A nanobody against a DUF596 protein from Moraxella cuniculi

The target is a DUF596 domain-containing protein from Moraxella cuniculi, or possibly one domain of it. Its site is built mostly from helices and loops and mixes acidic side chains with aromatic and aliphatic ones. All structures and outcomes here are computed, and none comes from an experiment.

Target sequence: MIQISDELKQEIYDSAKNLWFSALFDHISGYIPEISFEDQKTLFFQLTKDALDDGLIKFDVPYIEGVPFERRVWEAPTEEIIQYLKDSFPKEATDGLDDDVNLYFYISAPPVMWRQDDGSYYGS

Starting nanobody: QVQLQESGGGLVQAGGSLRLSCAASGNIFSIFRAGWYRQAPGKEREFVASIFYLGSTKYADSVKGRFTISRDNAKNTVYLQMNSLKPEDTAVYYCAVKVLLAGGGGMILLYWGQGTQVTVSS

Co-folded model of the target and the binder:
């Protein structure tokens, strides 16, 4: 568990809102430039879990081999979603500009949707 | 479609300076994050410097104090000012740019330059 102030946490969410999921990851190192890559990953999953628990974000259902593709909200428990995201994350990456990290966010990670003021969810 | 154009490399004597440029063109709302990497013969590619769109920068210890990364948002161009160059700085330098695409619904994509040779003679 990595501790950051509530103010920094909120700034990270506000800055990443309505961008692709990778923006959440990148804003961590952007606000904390000396953070190690391993700590960046830890904080990323911590913030993602908190955002799911708080209703700030939702995800589309990820593509699963052998299952027909659907663009619909992923209704799984938070812990199942977080475990998928962790398992899919490239194990050998050491840097946020790594090609495998880029592919993870572009292909493997399901699209994120951000909660709007009217309670609807916006996602690309 | 985004293209990167790198320039500014060459041959320089130790102690000299070079300025590398990486200009992005195409369907660009902004440069979200940019960096420079280098690869010397027989070695792994290594991080040199990066700049985040909010202004924070990071440098490898081996270049800190000698290299400065900067950007010109109006030109979608990232610069690496390399001062006090040493023979061990000899490498092919690659820019890497994460671009927030215009009209892409928040899409951020990574592009790599083709590389620019920097050779520092003793």
């Amino acid at each position: 568990m990595i501790q950051i102030s509530d103010e920094l946490k909120q700034e990270i969410y506000d800055s990443a809102k309505n961008l692709w999921f990778s923006a959440l990851f990148d804003h961590i190192s952007g606000y904390i430039p000396e953070i190690s890559f391993e700590d960046q990953k830890t904080l990323f999953f911590q913030l993602t879990k908190d955002a799911l628990d708080d209703g700030l974000i939702k995800f589309d259902v990820p593509y699963i081999e052998g299952v027909p593709f659907e663009r619909r909200v992923w209704e799984a428990p938070t812990e199942e979603i977080i475990q998928y995201l962790k398992d899919s994350f490239p194990k050998e990456a050491t840097d946020g500009l790594d090609d495998d990290v880029n592919l993870y966010f572009y292909i493997s990670a399901p699209p994120v949707m951000w909660r709007q003021d009217d309670g609807s969810y916006y996602g690309s | 479609q985004v293209q990167l154009q790198e320039s500014g490399g060459g041959l320089v004597q130790a102690g000299g300076s070079l300025r590398l440029s990486c200009a992005a063109s195409g369907n660009i709302f902004s440069i979200f994050r940019a960096g420079w990497y280098r690869q010397a013969p027989g070695k792994e590619r290594e991080f040199v410097a990066s700049i985040f769109y909010l202004g924070s920068t990071k440098y490898a210890d081996s270049v800190k104090g000698r290299f400065t990364i900067s950007r010109d948002n109006a030109k979608n161009t990232v610069y690496l000012q390399m001062n006090s160059l040493k023979p061990e700085d000899t490498a092919v330098y690659y820019c890497a740019v994460k671009v927030l695409l215009a009209g892409g619904g928040g899409m951020i994509l990574l592009y790599w330059g083709q590389g620019t040779q920097v050779t520092v003679s003793s």

Numbering runs sequentially along each chain, without an antibody scheme. At the start, the binder's CDR1 and CDR2 lie around target Asp26 and His27, CDR3 reaches target Trp20 and Leu97, and the framework meets target Asp95 and Asp99. Each design applies its swaps to the incumbent, the best design so far, and is compared with it.

1. If the binder carried F52H and K58R, would its predicted binding get stronger? Yes, it would. In CDR2, Phe52 only packs against the target, while His52 keeps the packing on target His27 and Gly30 and hydrogen-bonds to the Asp26 backbone. Lys58 hardly reaches the target. The longer Arg58 hydrogen-bonds to target Gln40 and the Ile35 backbone, rests on Phe37 and forms a salt bridge with Asp95. Nearby, binder Arg33 gains a salt bridge to target Asp95, and binder Tyr37 shifts from there to target Asp98. The added polar bonds probably explain the gain, though the swaps cannot be credited separately. This design becomes the incumbent.

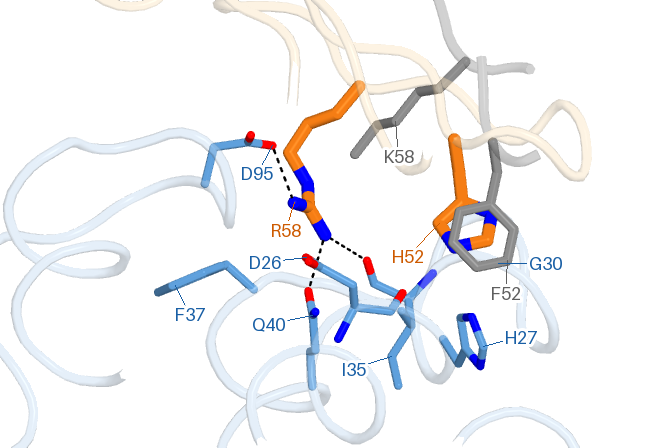
F52H and K58R near target Asp26, His27, Gln40 and Asp95, with old side chains gray, new ones orange and target residues blue. Each close-up shows one of several predicted models, with close polar atoms joined by dashes; only those that persist from model to model count as bonds in the text.

2. Do G35R, S50L and I108L strengthen, weaken or preserve predicted binding? They weaken it greatly, and no reliable pose emerges. In the incumbent, Gly35 of CDR1 grazes target Leu97, Ser50 of CDR2 hydrogen-bonds to target Asp95, and Ile108 of CDR3 rests on target Ala23. Leucine cannot replace the serine hydroxyl, and arginine may not fit where glycine sits.

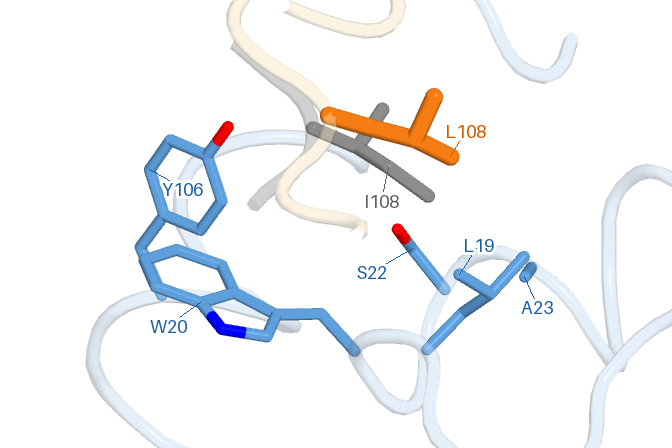
I108L, overlaid on the earlier design's pose, near target Trp20, Ala23 and Tyr106.

3. What would you expect from L54T with L100F? Expect much weaker binding, with the binder's placement uncertain. Leu54 in CDR2 covers target Gly30 and Tyr31, and Leu100 in CDR3 meets target Leu19. Threonine may be too short and polar for the first patch, or phenylalanine too bulky for the second.

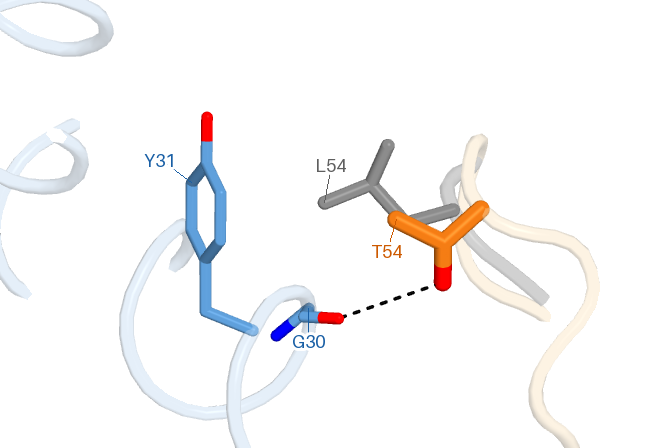
L54T beside target Gly30 and Tyr31.

4. What is the expected affinity change with G105M and I108G? A large decrease. In CDR3, Gly105 only brushes the target, and Met105 finds no lasting contact. Gly108 gives up isoleucine's packing on target Ala23 and its backbone bond to target Tyr106. Binder Gly106 also loses its backbone bond with target Trp20, and binder Lys98 lets go of target Gly96 and Leu97. Some new packing appears elsewhere, but the loop seems to have lost its seating.

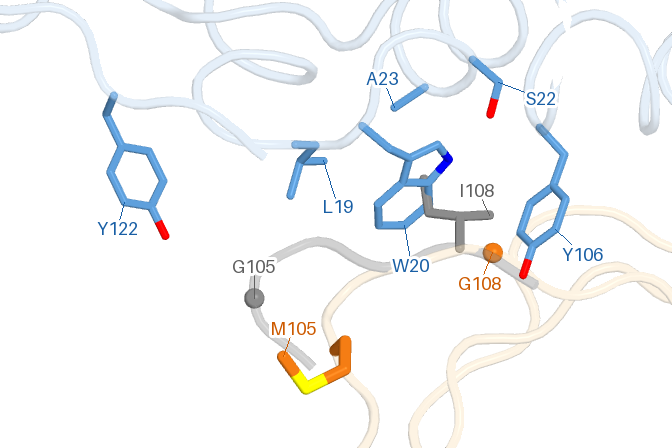
I108G and G105M near target Trp20, Ala23, Tyr106 and Tyr122.

5. Can L54F with R58S be regarded as beneficial? No, the pair is predicted to be highly detrimental and yields no dependable complex. Serine is too short and lacks the charge to reproduce Arg58's bonds with target Ile35, Gln40 and Asp95. That is a plausible cause, although a ring replacing Leu54 against target Tyr31 could also contribute.

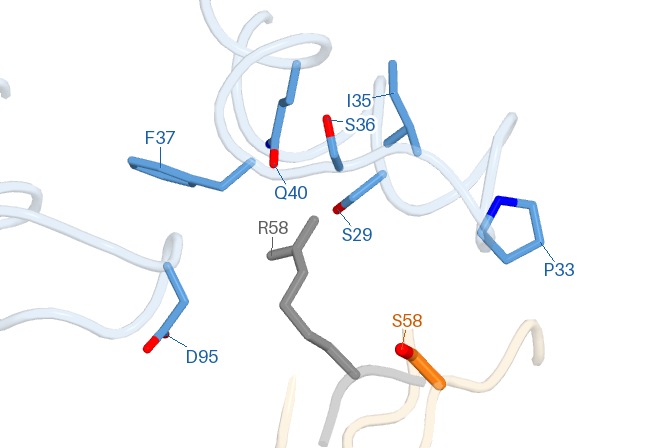
R58S near target Ile35, Phe37, Gln40 and Asp95.

6. Do F32T and A34V make the modelled binder stickier? No, far less sticky, with no settled position on the target. Phe32 of CDR1 lies across target Ala23, Asp26 and His27, a helical surface that threonine probably cannot cover. Ala34 scarcely meets target Leu97, so valine might act through the loop's shape.

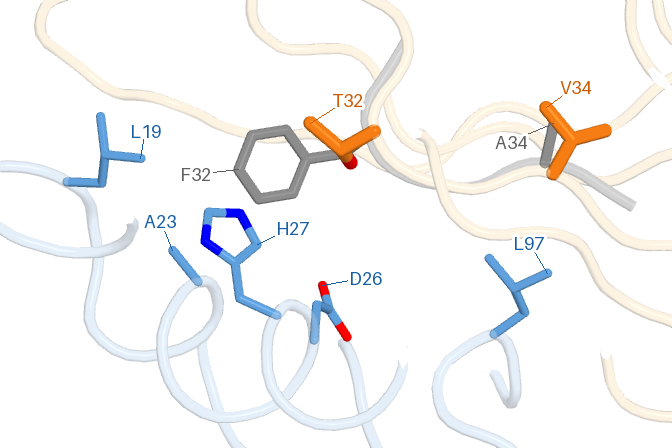
F32T and A34V near target Ala23, Asp26, His27 and Leu97.

7. With R33F, A34F and G106V, would predicted binding get stronger? No, it would weaken sharply, leaving the pose unresolved. Phenylalanine cannot make Arg33's polar bonds to target Ser29 and Asp95, and a second ring may crowd position 34. Valine could also strain the backbone where Gly106 bonds to target Trp20. Any of these might be responsible.

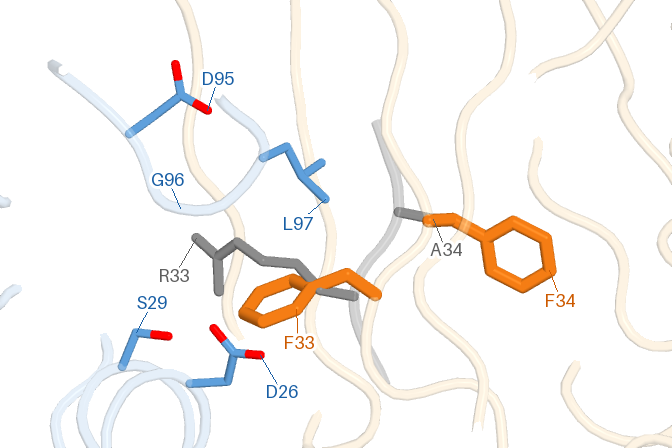
R33F and A34F near target Ser29, Asp95 and Leu97.

8. By your best estimate, do R33N and L100I strengthen, weaken or preserve binding? They weaken it, by this estimate. Asn33 still touches target Leu97, but trades arginine's bonds to Ser29 and Asp95 for a hydrogen bond to Asp26. Ile100 fails to hold leucine's contact with target Leu19, perhaps because it branches closer to the backbone.

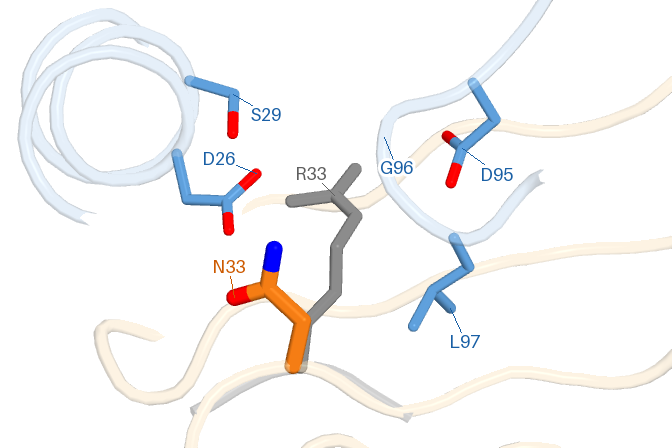
R33N near target Asp26, Ser29, Asp95 and Leu97.

9. What would you expect if R33N came with M107E? Expect far weaker binding, and no trustworthy pose. Met107 in CDR3 lies against target Trp20. Since the previous design also has Asn33 and still docks, suspicion falls on glutamate, whose negative charge may suit neither the ring nor this acidic target.

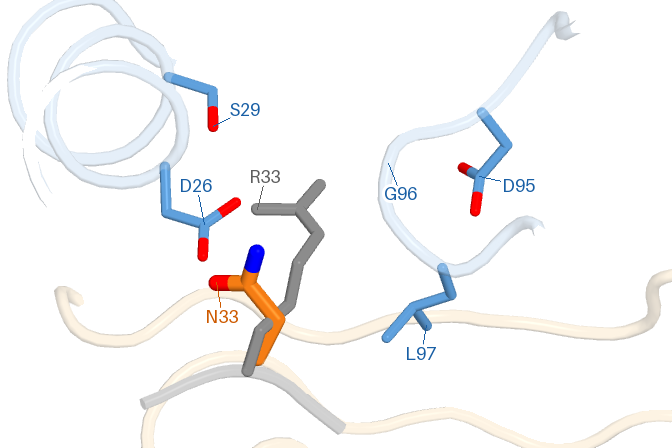
R33N with target Asp26, Ser29, Asp95 and Leu97 around it.

10. What affinity change is expected from G35M and S50K? A steep decrease, without a clear docking arrangement. Lysine might seem a natural partner for target Asp95, but Ser50 already reaches it with a much shorter side chain. Lysine there, or methionine replacing Gly35 near target Leu97, may simply lack room.

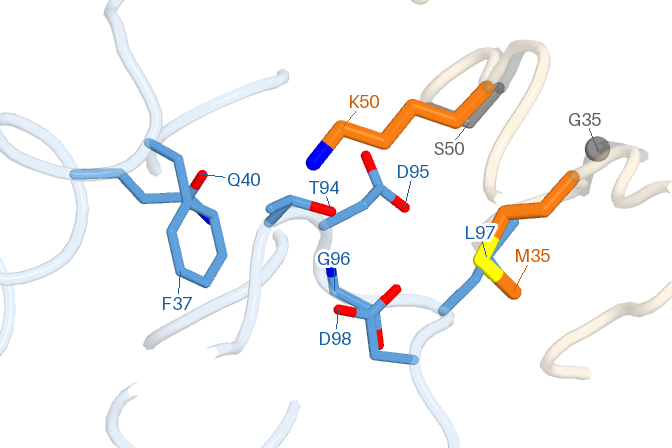
S50K and G35M, overlaid on the earlier design's pose, near target Asp95, Gly96 and Leu97.

11. Are S50T, G105S and L110G beneficial for engaging the target? No, they are predicted to be very detrimental, and the binder cannot be placed reliably. Threonine keeps a hydroxyl that could meet target Asp95, and Gly105 has little contact to lose. Removing Leu110's side chain sacrifices packing on target Asn102 and may loosen CDR3, but the contacts do not single out a cause.

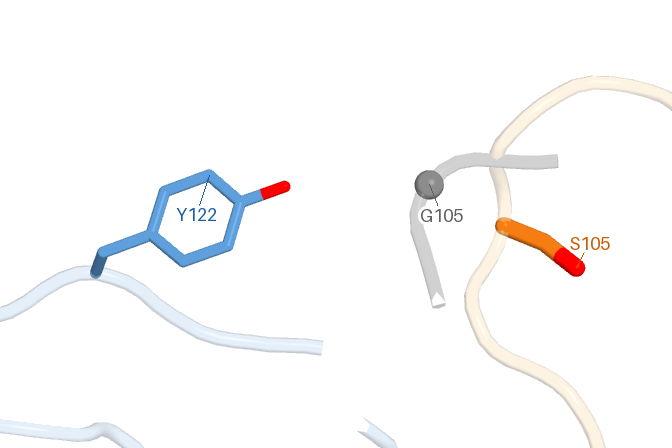
G105S beside target Tyr122.

12. Do R33Y, M107R and L109Y make the modelled binder stickier? Yes, stickier. Tyr33 gives up arginine's bond to target Ser29 and its salt bridge, but hydrogen-bonds to Asp95 and packs along Asp95, Gly96 and Leu97. Arg107 lies on target Trp20, as methionine does. In CDR3, Leu109 only skims target Trp20 and Tyr106, whereas Tyr109 packs against both, and binder Gly105 gains a backbone bond to that tryptophan. Fuller packing is the likely benefit, and the incumbent takes on all three swaps.

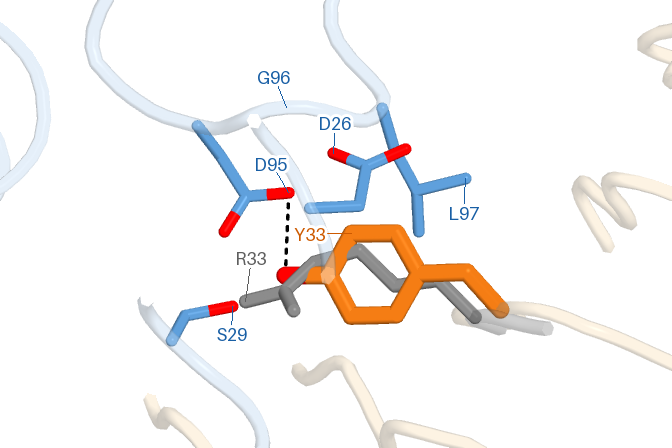
R33Y near target Ser29, Asp95, Gly96 and Leu97.

13. If the binder carried A34G and R107E, would predicted binding get stronger? No, it would fall steeply, with no convincing pose. Glutamate again replaces a residue resting on target Trp20. Methionine and arginine both sit there, suggesting that the spot accepts a long neutral or positive side chain more readily than an acid. Losing Ala34's methyl may also loosen CDR1.

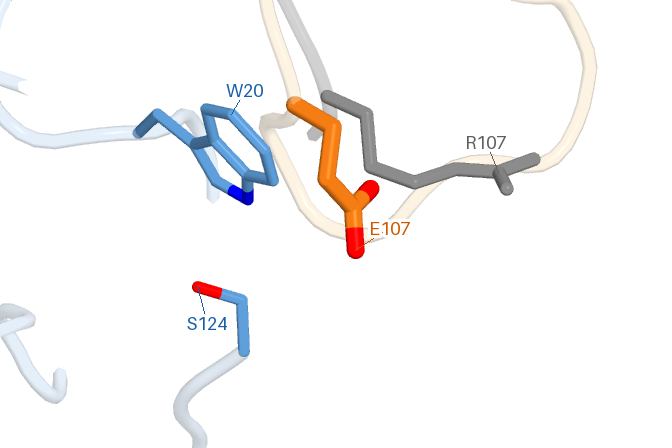
R107E, overlaid on the earlier design's pose, near target Trp20 and Ser124.

14. Do F32Y and A34P strengthen, weaken or preserve predicted binding? They weaken it severely, and the complex is left ill-defined. Tyrosine adds a hydroxyl to the ring lying on target Ala23, Asp26 and His27. Proline at 34 removes a backbone hydrogen-bond donor and may distort CDR1, so the tyrosine cannot be judged alone.

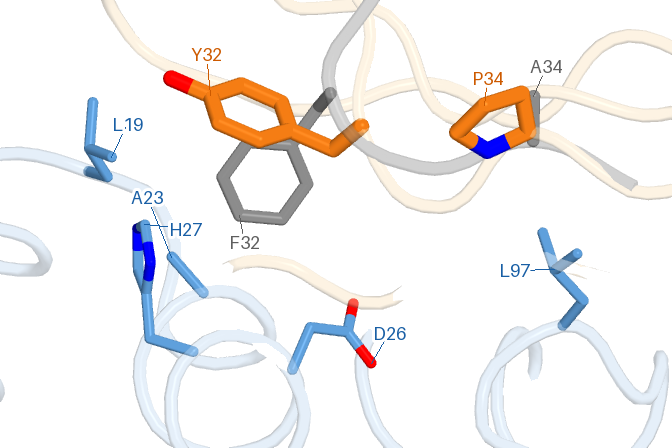
F32Y and A34P, overlaid on the earlier design's pose, near target Ala23, Asp26, His27 and Leu97.

15. What would you expect from Y33L with R107M? Expect stronger binding, probably. Leu33 drops tyrosine's contacts with target Asp95 but keeps the packing on Gly96 and Leu97. The restored Met107 stays on target Trp20, while binder Phe32 shifts from target Asp26 toward Leu19. The contacts do not clearly explain the gain, though they suggest position 33 can do without a polar bond. This design is the new incumbent.

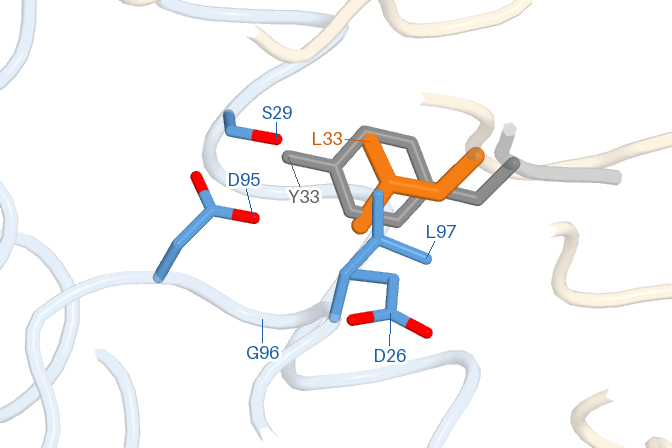
Y33L near target Asp95, Gly96 and Leu97.

16. What is the expected affinity change with S50N and L110F? A large decrease. Asn50 keeps serine's hydrogen bond to target Asp95, and Phe110 adds target Leu97 to leucine's contact with Asn102. However, binder Tyr109 comes off target Trp20 and Tyr106, and binder Leu33 loses target Gly96. The larger side chains appear to make their own contacts at their neighbors' expense.

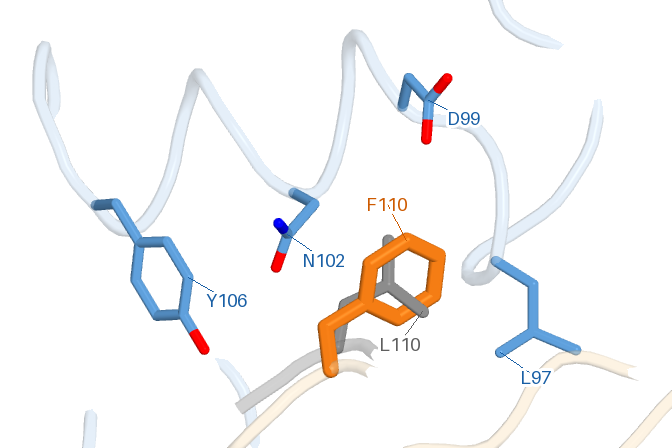
L110F near target Leu97, Asn102 and Tyr106.

17. Can F32W, G35N and S56A be regarded as beneficial? No, they are predicted to be strongly detrimental, and no firm pose is found. Tryptophan may overfill Phe32's place on target Leu19, Ala23 and His27, and asparagine adds bulk at Gly35. In CDR2, alanine removes the hydroxyl with which Ser56 bonds to the backbone of target Ser29.

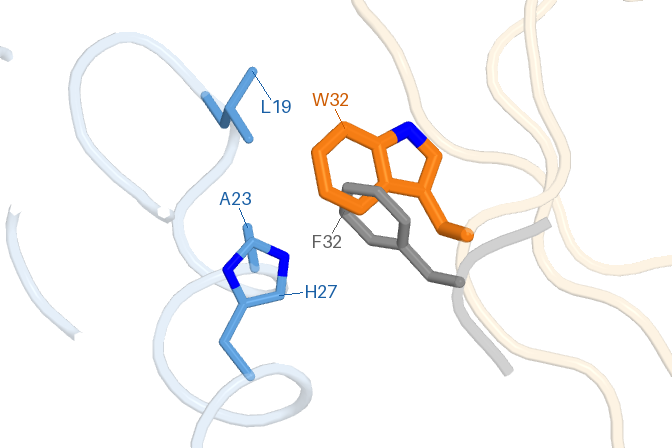
F32W near target Leu19, Ala23 and His27.

The best design overall is design 15. It differs from the start by R33L, F52H, K58R and L109Y, and is predicted to bind far better, with a confidently modelled interface.

Final sequence: QVQLQESGGGLVQAGGSLRLSCAASGNIFSIFLAGWYRQAPGKEREFVASIHYLGSTRYADSVKGRFTISRDNAKNTVYLQMNSLKPEDTAVYYCAVKVLLAGGGGMIYLYWGQGTQVTVSS

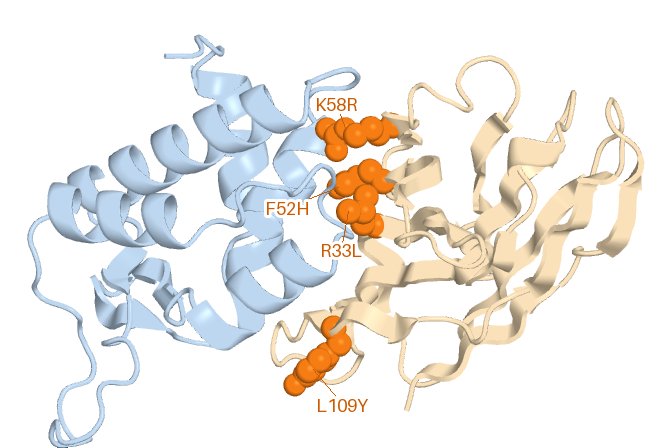
The final complex, with the target pale blue, the binder pale orange and side chains that differ from the start as orange spheres.

The predictions favor a binder that pairs the target's acids with polar partners. Binder Arg58 and the small Ser50 serve target Asp95, while binder Lys98 and His52 bond to the side chain and backbone of target Asp26. From the framework, Tyr37 meets target Asp98, and Arg45 and Trp112 meet target Asp99.

They also favor closely fitted hydrophobic and aromatic side chains. Binder Phe32, Leu100 and Ile108 cover target Leu19 and Ala23, binder Leu33 sits on target Leu97, and binder Leu54 on target Tyr31. Around target Trp20, the preferred binder residues are Met107, Tyr109 and a backbone-bonding Gly106.

The predictions argue against glutamate at binder position 107, larger residues at 35 and 50, replacing Phe32, Ala34, Leu54 or Leu100, and stripping the side chains from 58, 108 or 110. Every swap comes with at least one other, so these preferences are inferred from combinations.